The target is the manganese transport regulator from Deinococcus.

Target sequence: MRHQDLTPSTQDYLKHLLDLGEQVTPGRLAQHLQVKPPSVTGKLRHLQQQGLIQHTPYHTITLTETGRTLAQNIQRHHQLLTLYLHQVLGYSIEDAKREAETLEHHISEKLEDRLYALLGQPTEDLTGHPIQQRSSTP

Starting minibinder sequence: SSARRLRRLRRARRKVMRRLIRHLKRRLRERRRRNPDGDDPITAGIEAFIEFAEEELREDEEEERRARAAQ

Predicted structure:
Amino acid sequence: MRHQDLTPSTQDYLKHLLDLGEQVTPGRLAQHLQVKPPSVTGKLRHLQQQGLIQHTPYHTITLTETGRTLAQNIQRHHQLLTLYLHQVLGYSIEDAKREAETLEHHISEKLEDRLYALLGQPTEDLTGHPIQQRSSTP
Amino acid sequence: SSARRLRRLRRARRKVMRRLIRHLKRRLRERRRRNPDGDDPITAGIEAFIEFAEEELREDEEEERRARAAQ
């Protein structure tokens, strides 16, 4: 399963679950996303049906191996796109982040490889965090 | 249907990619105006990226054409 086979909204949920890490409850996720809890509950059910998370009522949410791999690849797309838009194309940091959130859902691994090489194989993103390593895709 | 959803996602992707290519071509023209003699790595990198992005766009369009012909 490639990330492009998922809706942008689904991809965003996976990325945010990866960012939050451990001890993620539906309530914490709703707070983070600034949405109502019923919206999160419905999306979590969908994600579980697709095999991307594991969630039992009253327990924390965990990414499956498939869900984690997709989330990591999406995060890597975001990081490389924001670097490129800001450093090469001259977007402000805010505009680079906003545009990257659109573009990241649609680029392929091939195109990402070109970005990575073009940027000189960067090790850190704009905020100094390590660039997410790409995991094997199924 | 799943096929219809995938076609919509592919068209959205192509639209986003075409927008990116236009931005890159604009930036390339700007760099060449400011440094007409410049043969720097950034300009070469932008040129290479445009070529790769256009190739990927063509491949995606071809795949959709083949998928429609099979229906």
């Amino acid at each position: 399963m490639r990330h492009q086979d998922l809706t942008p909204s689904t991809q965003d949920y996976l990325k945010h679950l990866l960012d939050l890490g451990e001890q993620v409850t539906p309530g914490r996720l709703a707070q983070h996303l600034q949405v109502k809890p019923p919206s999160v509950t419905g999306k979590l059910r969908h994600l579980q049906q697709q095999g991307l998370i594991q969630h039992t009522p009253y327990h924390t949410i965990t990414l499956t191996e498939t869900g984690r791999t997709l989330a990591q690849n999406i995060q890597r797309h975001h990081q490389l796109l924001t670097l490129y838009l800001h450093q090469v194309l001259g977007y402000s940091i805010e505009d680079a982040k906003r545009e990257a959130e659109t573009l990241e859902h649609h680029i392929s691994e091939k195109l990402e490889d070109r970005l990575y090489a073009l940027l000189g194989q960067p090790t850190e993103d704009l905020t100094g965090h390590p660039i997410q390593q790409r995991s094997s895709t199924p | 249907s799943s096929a219809r959803r995938l076609r919509r996602l592919r068209r959205a992707r192509r639209k986003v990619m075409r927008r990116l290519i236009r931005h890159l071509k604009r930036r390339l023209r700007e760099r060449r105006r400011r440094n007409p003699d410049g043969d720097d790595p950034i300009t070469a990198g932008i040129e290479a990226f445009i070529e790769f992005a256009e190739e990927e766009l063509r491949e995606d369009e071809e795949e959709e054409r083949r998928a429609r012909a099979a229906q």

All structures and binding outcomes described here are computed, not measured.

## Candidate 1: position 13

The starting binder cannot be placed reliably on the target, so its contacts are unknown. What happens on mutating its first-helix arginine 13 to serine?

Predicted binding is essentially unchanged. The placement stays uncertain, and the starting design remains the current lead.

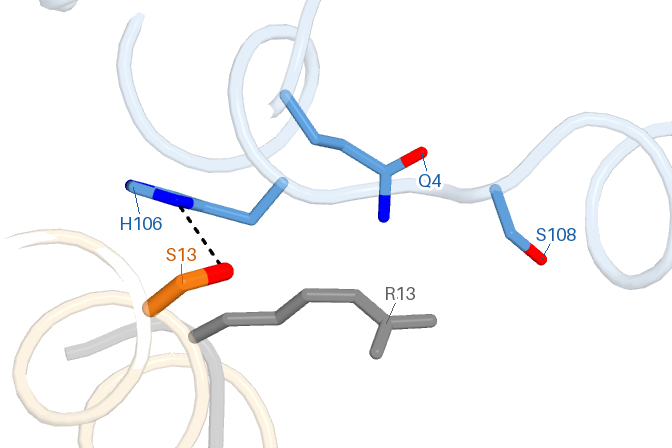
Arginine 13 (gray) to serine (orange), with target Gln4, His106 and Ser108 in blue. Throughout, dashed lines are the polar contacts of just the one model drawn; the description keeps to bonds found in a majority of the models.

## Candidate 2: position 9

Binder Leu9, also in the first helix, has no known partner. How does leucine 9 to valine fare?

The calculation disfavors it, and it is dropped. Valine is shorter and less suited to helices, which may matter, but there are no trustworthy contacts to consult.

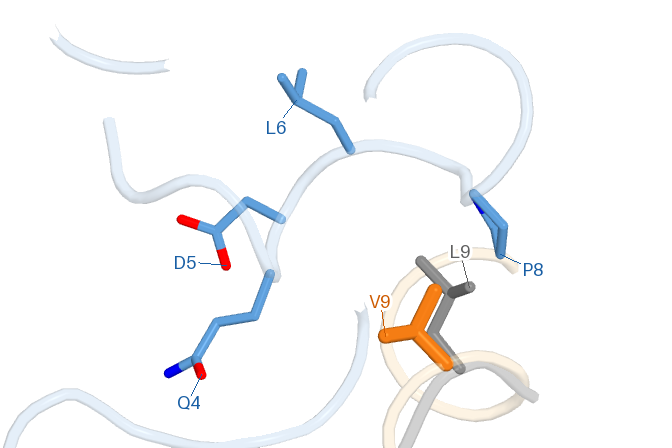
Leucine 9 to valine, with target Gln4, Asp5, Leu6 and Pro8.

## Candidate 3: position 27

Farther along that helix, with contacts equally unknown, what does arginine 27 to tyrosine do?

Trading the positive charge for an aromatic ring is expected to hurt, so arginine stays. The modelled complex is too uncertain to show why.

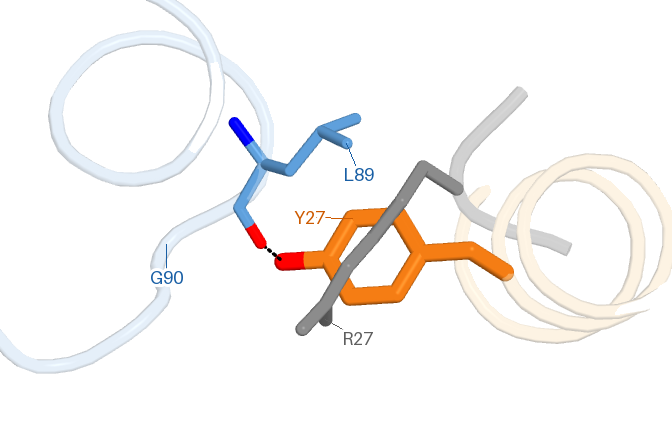
Arginine 27 to tyrosine, with target Leu89 and Gly90.

## Candidate 4: position 16

The binder's first-helix Val16 has no established contacts either. What follows from enlarging valine 16 to leucine?

This candidate is expected to be a weaker binder and is set aside. Without a dependable placement, the cause remains open.

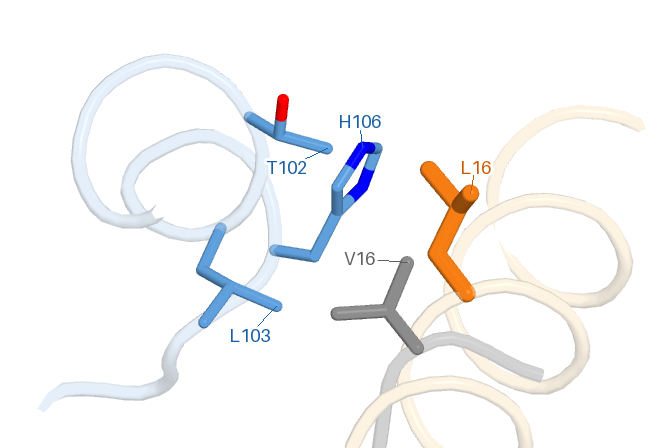
Valine 16 to leucine, with target Thr102, Leu103 and His106.

## Candidate 5: position 19

What about arginine 19 to lysine, which keeps the positive charge at another first-helix site with unknown partners?

The calculation has no real preference, and the current lead stands. The side chains are chemically alike, and neither gives a well-defined complex.

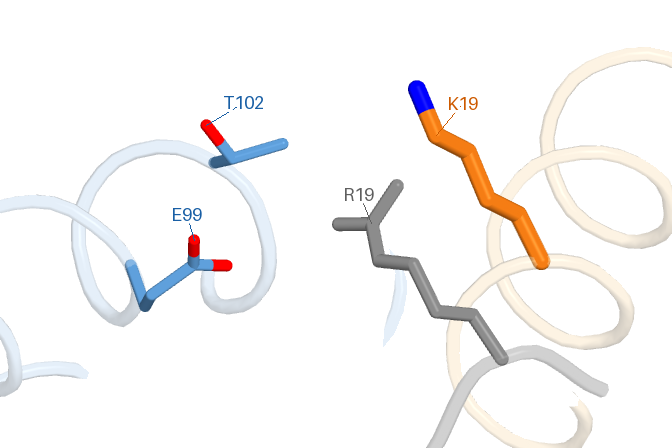
Arginine 19 to lysine, with target Glu99 and Thr102.

## Candidate 6: position 9

With the partners of binder Leu9 still unresolved, how does leucine 9 to methionine compare?

Predicted binding stays about level, and leucine is retained. The placement is again unreliable, though methionine may preserve a hydrophobic reach that valine lacks.

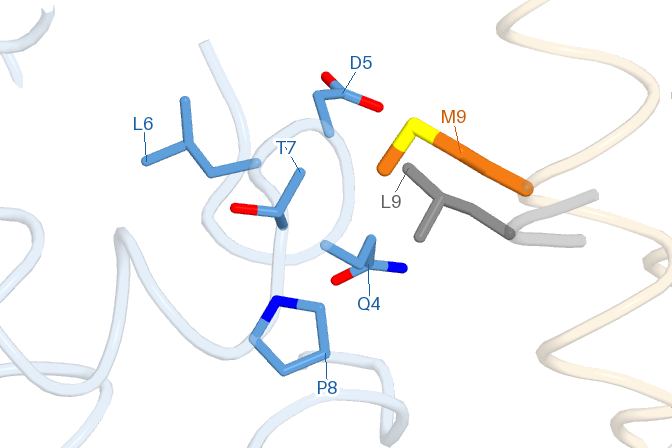
Leucine 9 to methionine, with target Gln4 through Pro8.

## Candidate 7: position 20

Binder Leu20 lies in the first helix, its contacts undetermined. What is the effect of leucine 20 to histidine?

The mutation is predicted to boost binding, and this candidate becomes the current lead. The binder now has a credible placement, with His20 against target Leu103. The flat, partly polar ring may favor one orientation, though there are no earlier contacts for comparison.

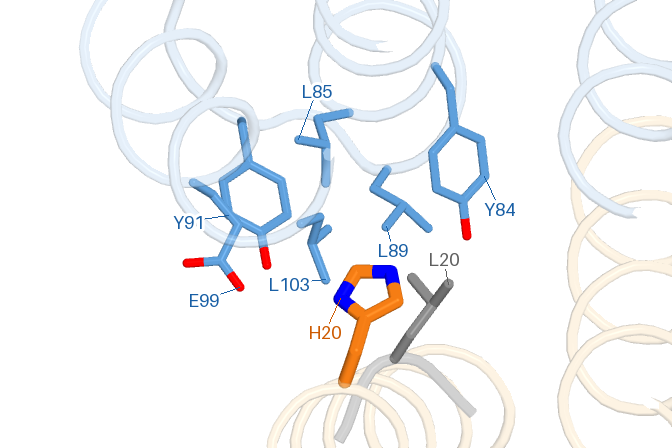
Leucine 20 to histidine, with target residues including Tyr84, Tyr91, Glu99 and Leu103.

## Candidate 8: position 45

In the binder's second helix, Gly45 only grazes target Leu118. What comes of glycine 45 to leucine?

Predicted binding is improved, and the mutation is carried forward. Leu45 rests against target Val88 and Leu118, while binder Arg13 no longer sits near the similarly charged target Arg2. Leucine probably fills a hydrophobic gap and may also steady the helix.

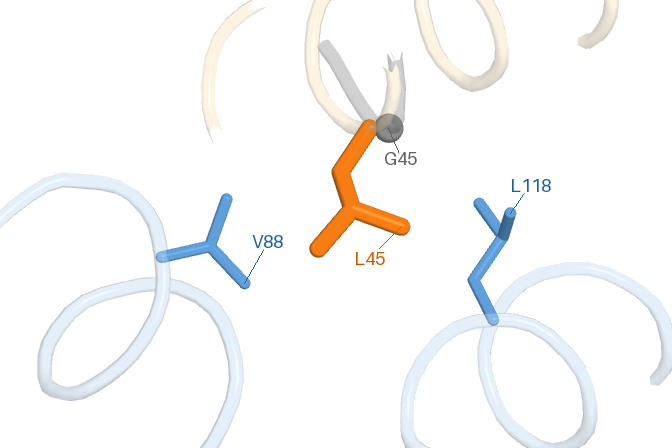
Glycine 45 to leucine, with target Val88 and Leu118.

## Candidate 9: position 56

The binder's second-helix Glu56 hydrogen-bonds to target Ser108 and lies against Leu111. How does glutamate 56 to asparagine turn out?

It is expected to be a much weaker binder and is discarded. The complex can no longer be modelled reliably. The shorter, neutral asparagine may be unable to maintain an anchoring bond to Ser108.

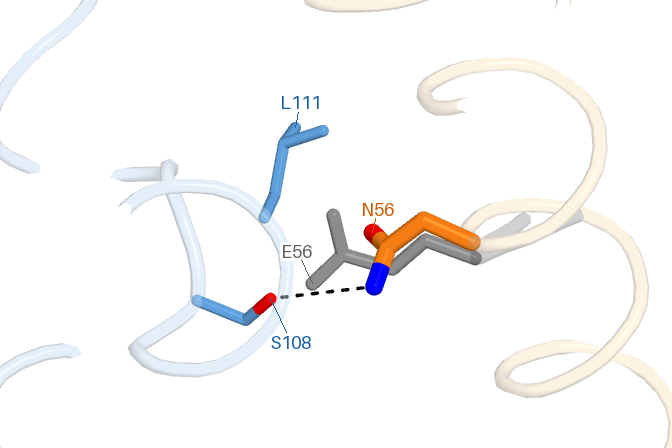
Glutamate 56 to asparagine, with target Ser108 and Leu111.

## Candidate 10: position 52

Binder Phe52, in the second helix, leans on target Arg114 and Leu118. What does adding a hydroxyl, phenylalanine 52 to tyrosine, do?

It is expected to make little difference, so the current lead holds. Tyrosine meets the same partners, suggesting that the shared ring does the work.

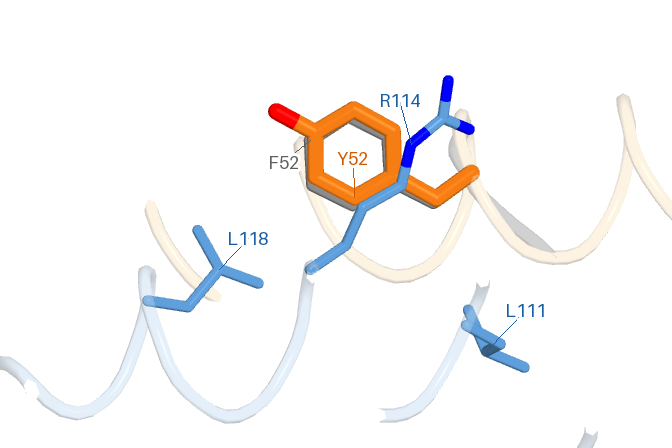
Phenylalanine 52 to tyrosine, with target Leu111, Arg114 and Leu118.

## Candidate 11: position 13

In the current lead, Arg13 rests against target His106. How does arginine 13 to serine fare in this setting?

This time the calculation favors it, and it joins the current lead. Ser13 keeps the His106 contact and adds a hydrogen bond to it, the likely source of the gain. The same mutation is neutral in the starting design, so its value may depend on the binder already being well seated.

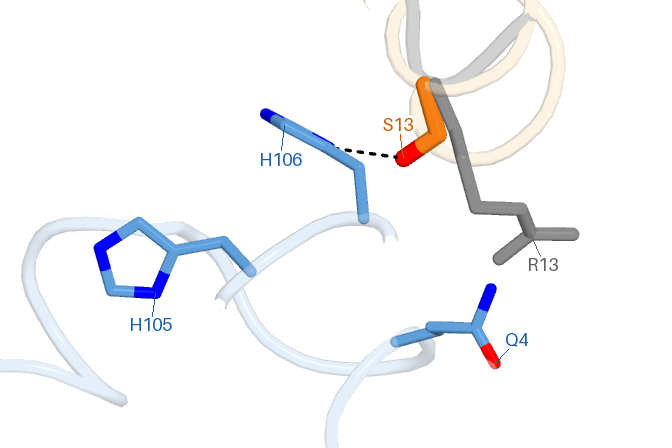
Arginine 13 to serine, with target Gln4, His105 and His106.

## Candidate 12: position 2

At the start of the first helix, binder Ser2 makes no lasting target contact. What results from serine 2 to threonine?

Predicted binding is about the same, and serine stays. Threonine finds no consistent partner either, presumably because the site lies outside the interface.

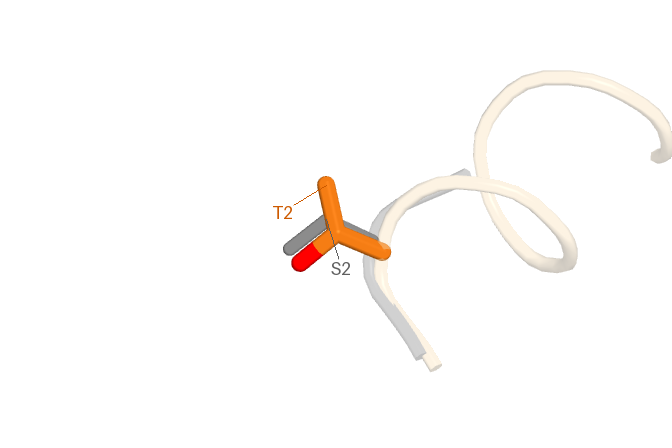
Serine 2 to threonine, with no target residue near enough to draw.

## Candidate 13: position 9

Binder Leu9 now sits against target Thr7. What is the outcome of leucine 9 to alanine?

The mutation is predicted to diminish binding and is not kept. Alanine loses Thr7 and only brushes target Gln4. With valine also disfavored and methionine tolerated earlier, this site seems to need a longer hydrophobic side chain.

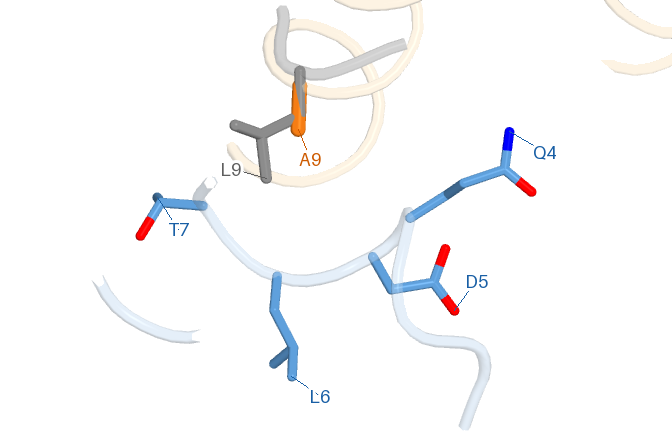
Leucine 9 to alanine, with target Gln4 through Thr7.

## Candidate 14: position 6

The binder's first-helix Leu6 contacts target Asp5. Where does leucine 6 to aspartate leave the design?

Predicted binding is effectively unchanged, so leucine remains. Asp6 has no persistent target contact, while binder Met17 settles against target Leu111. The lost contact may be minor, or the new one may offset it.

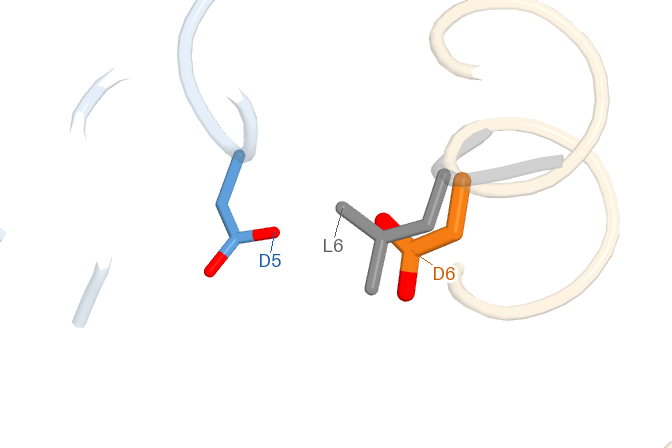
Leucine 6 to aspartate, with target Asp5.

## Candidate 15: position 17

In the current lead's first helix, Met17 only skims target His106 and Leu111. What does methionine 17 to leucine bring?

It is expected to help, giving a new current lead. Leu17 nestles against target Leu111, and binder Glu56 gains close contact with target Ser108 and a hydrogen bond to its backbone. The branched, less flexible leucine may seat both helices more snugly.

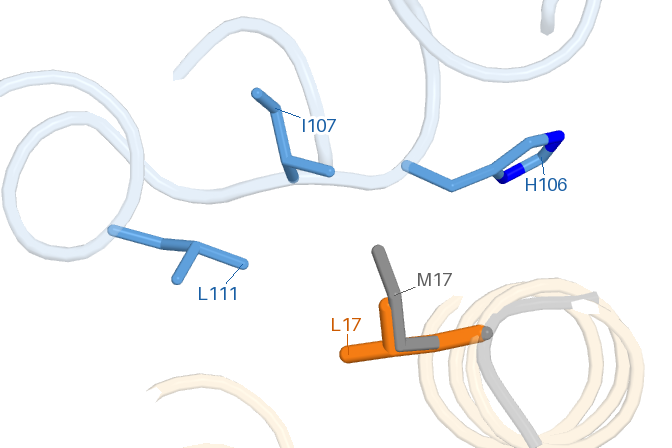
Methionine 17 to leucine, with target His106, Ile107 and Leu111.

## Candidate 16: position 52

Binder Phe52 still lies against target Arg114 and Leu118. With Ser13 and Leu17 in place, how does phenylalanine 52 to tyrosine compare?

Once more the calculation rates the two about equally, and phenylalanine stays. The partners are the same, so the hydroxyl apparently adds little.

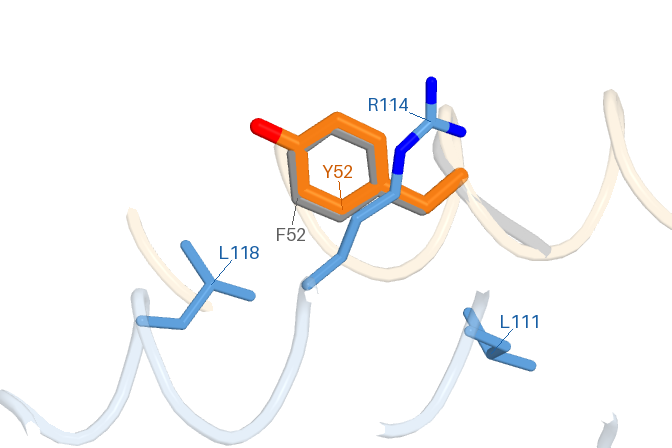
Phenylalanine 52 to tyrosine, beside target Leu111, Arg114 and Leu118.

## Candidate 17: position 53

The binder's second-helix Ala53 makes light contact with target Leu111. What happens with alanine 53 to tryptophan?

Predicted binding is sharply reduced, and alanine is retained. Trp53 presses against target Leu81, Tyr84, Ile107 and Leu111 and hydrogen-bonds to Tyr84, while binder Phe49 gains target Val88. However, binder Leu17, Ile42 and Leu45 lose their packing against target Leu111, Val88 and Leu118, respectively. The bulky ring probably wedges the surrounding interface apart.

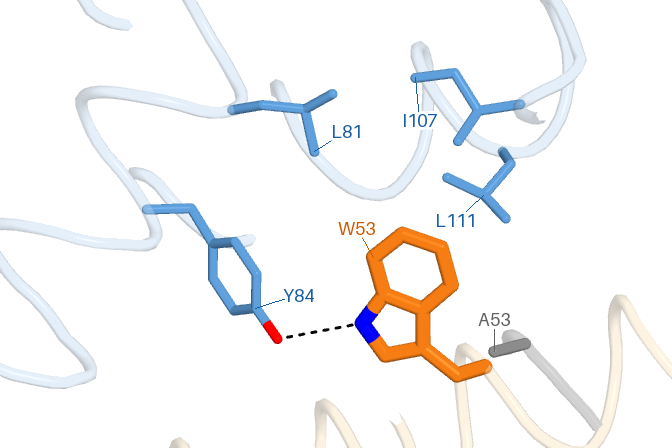
Alanine 53 to tryptophan, with target Leu81, Tyr84, Ile107 and Leu111.

## What the predictions favor

Candidate 15 is the best overall and is expected to be a far stronger binder than the starting design. It combines leucine 20 to histidine, glycine 45 to leucine, arginine 13 to serine and methionine 17 to leucine.

Its sequence: SSARRLRRLRRASRKVLRRHIRHLKRRLRERRRRNPDGDDPITALIEAFIEFAEEELREDEEEERRARAAQ

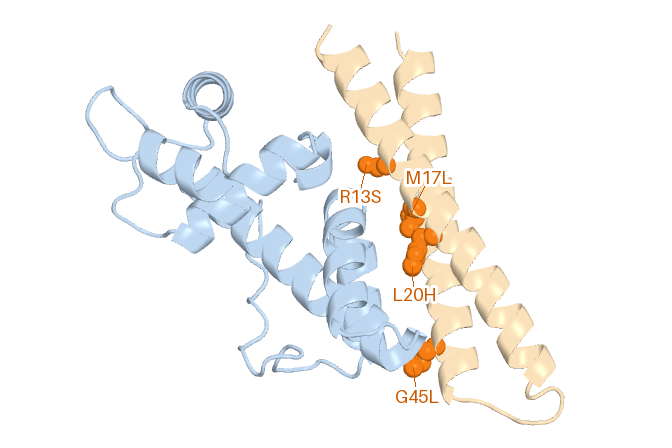
The final complex, with the target pale blue, the binder pale orange and the mutated side chains as orange spheres.

The predictions favor two helices covering the target's hydrophobic surface. On the binder's second helix, Ile42, Leu45 and Ile46 together cover target Val88, Leu89 and Leu118. Binder Phe49 meets target Tyr84, Leu111, Leu115 and Leu118, and either phenylalanine or tyrosine suits position 52. On the first helix, the calculation favors a long hydrophobic residue at 9 for target Thr7, valine at 16 for His106, leucine at 17 for Leu111 and histidine at 20 for Leu103.

Polar side chains complete the modelled interface. Binder Ser13 hydrogen-bonds to target His106, His23 to Tyr91, Arg27 to the backbone of Leu89, and Glu56 to Ser108. Binder Glu55 and Glu59 form salt bridges with target Arg114 and Lys110, respectively. Several of these positions are never mutated, so their roles rest on the structure alone.

The predictions argue against short side chains at binder position 9, leucine at 16 and tyrosine at 27, and most strongly against asparagine in place of Glu56 or tryptophan in place of the small Ala53.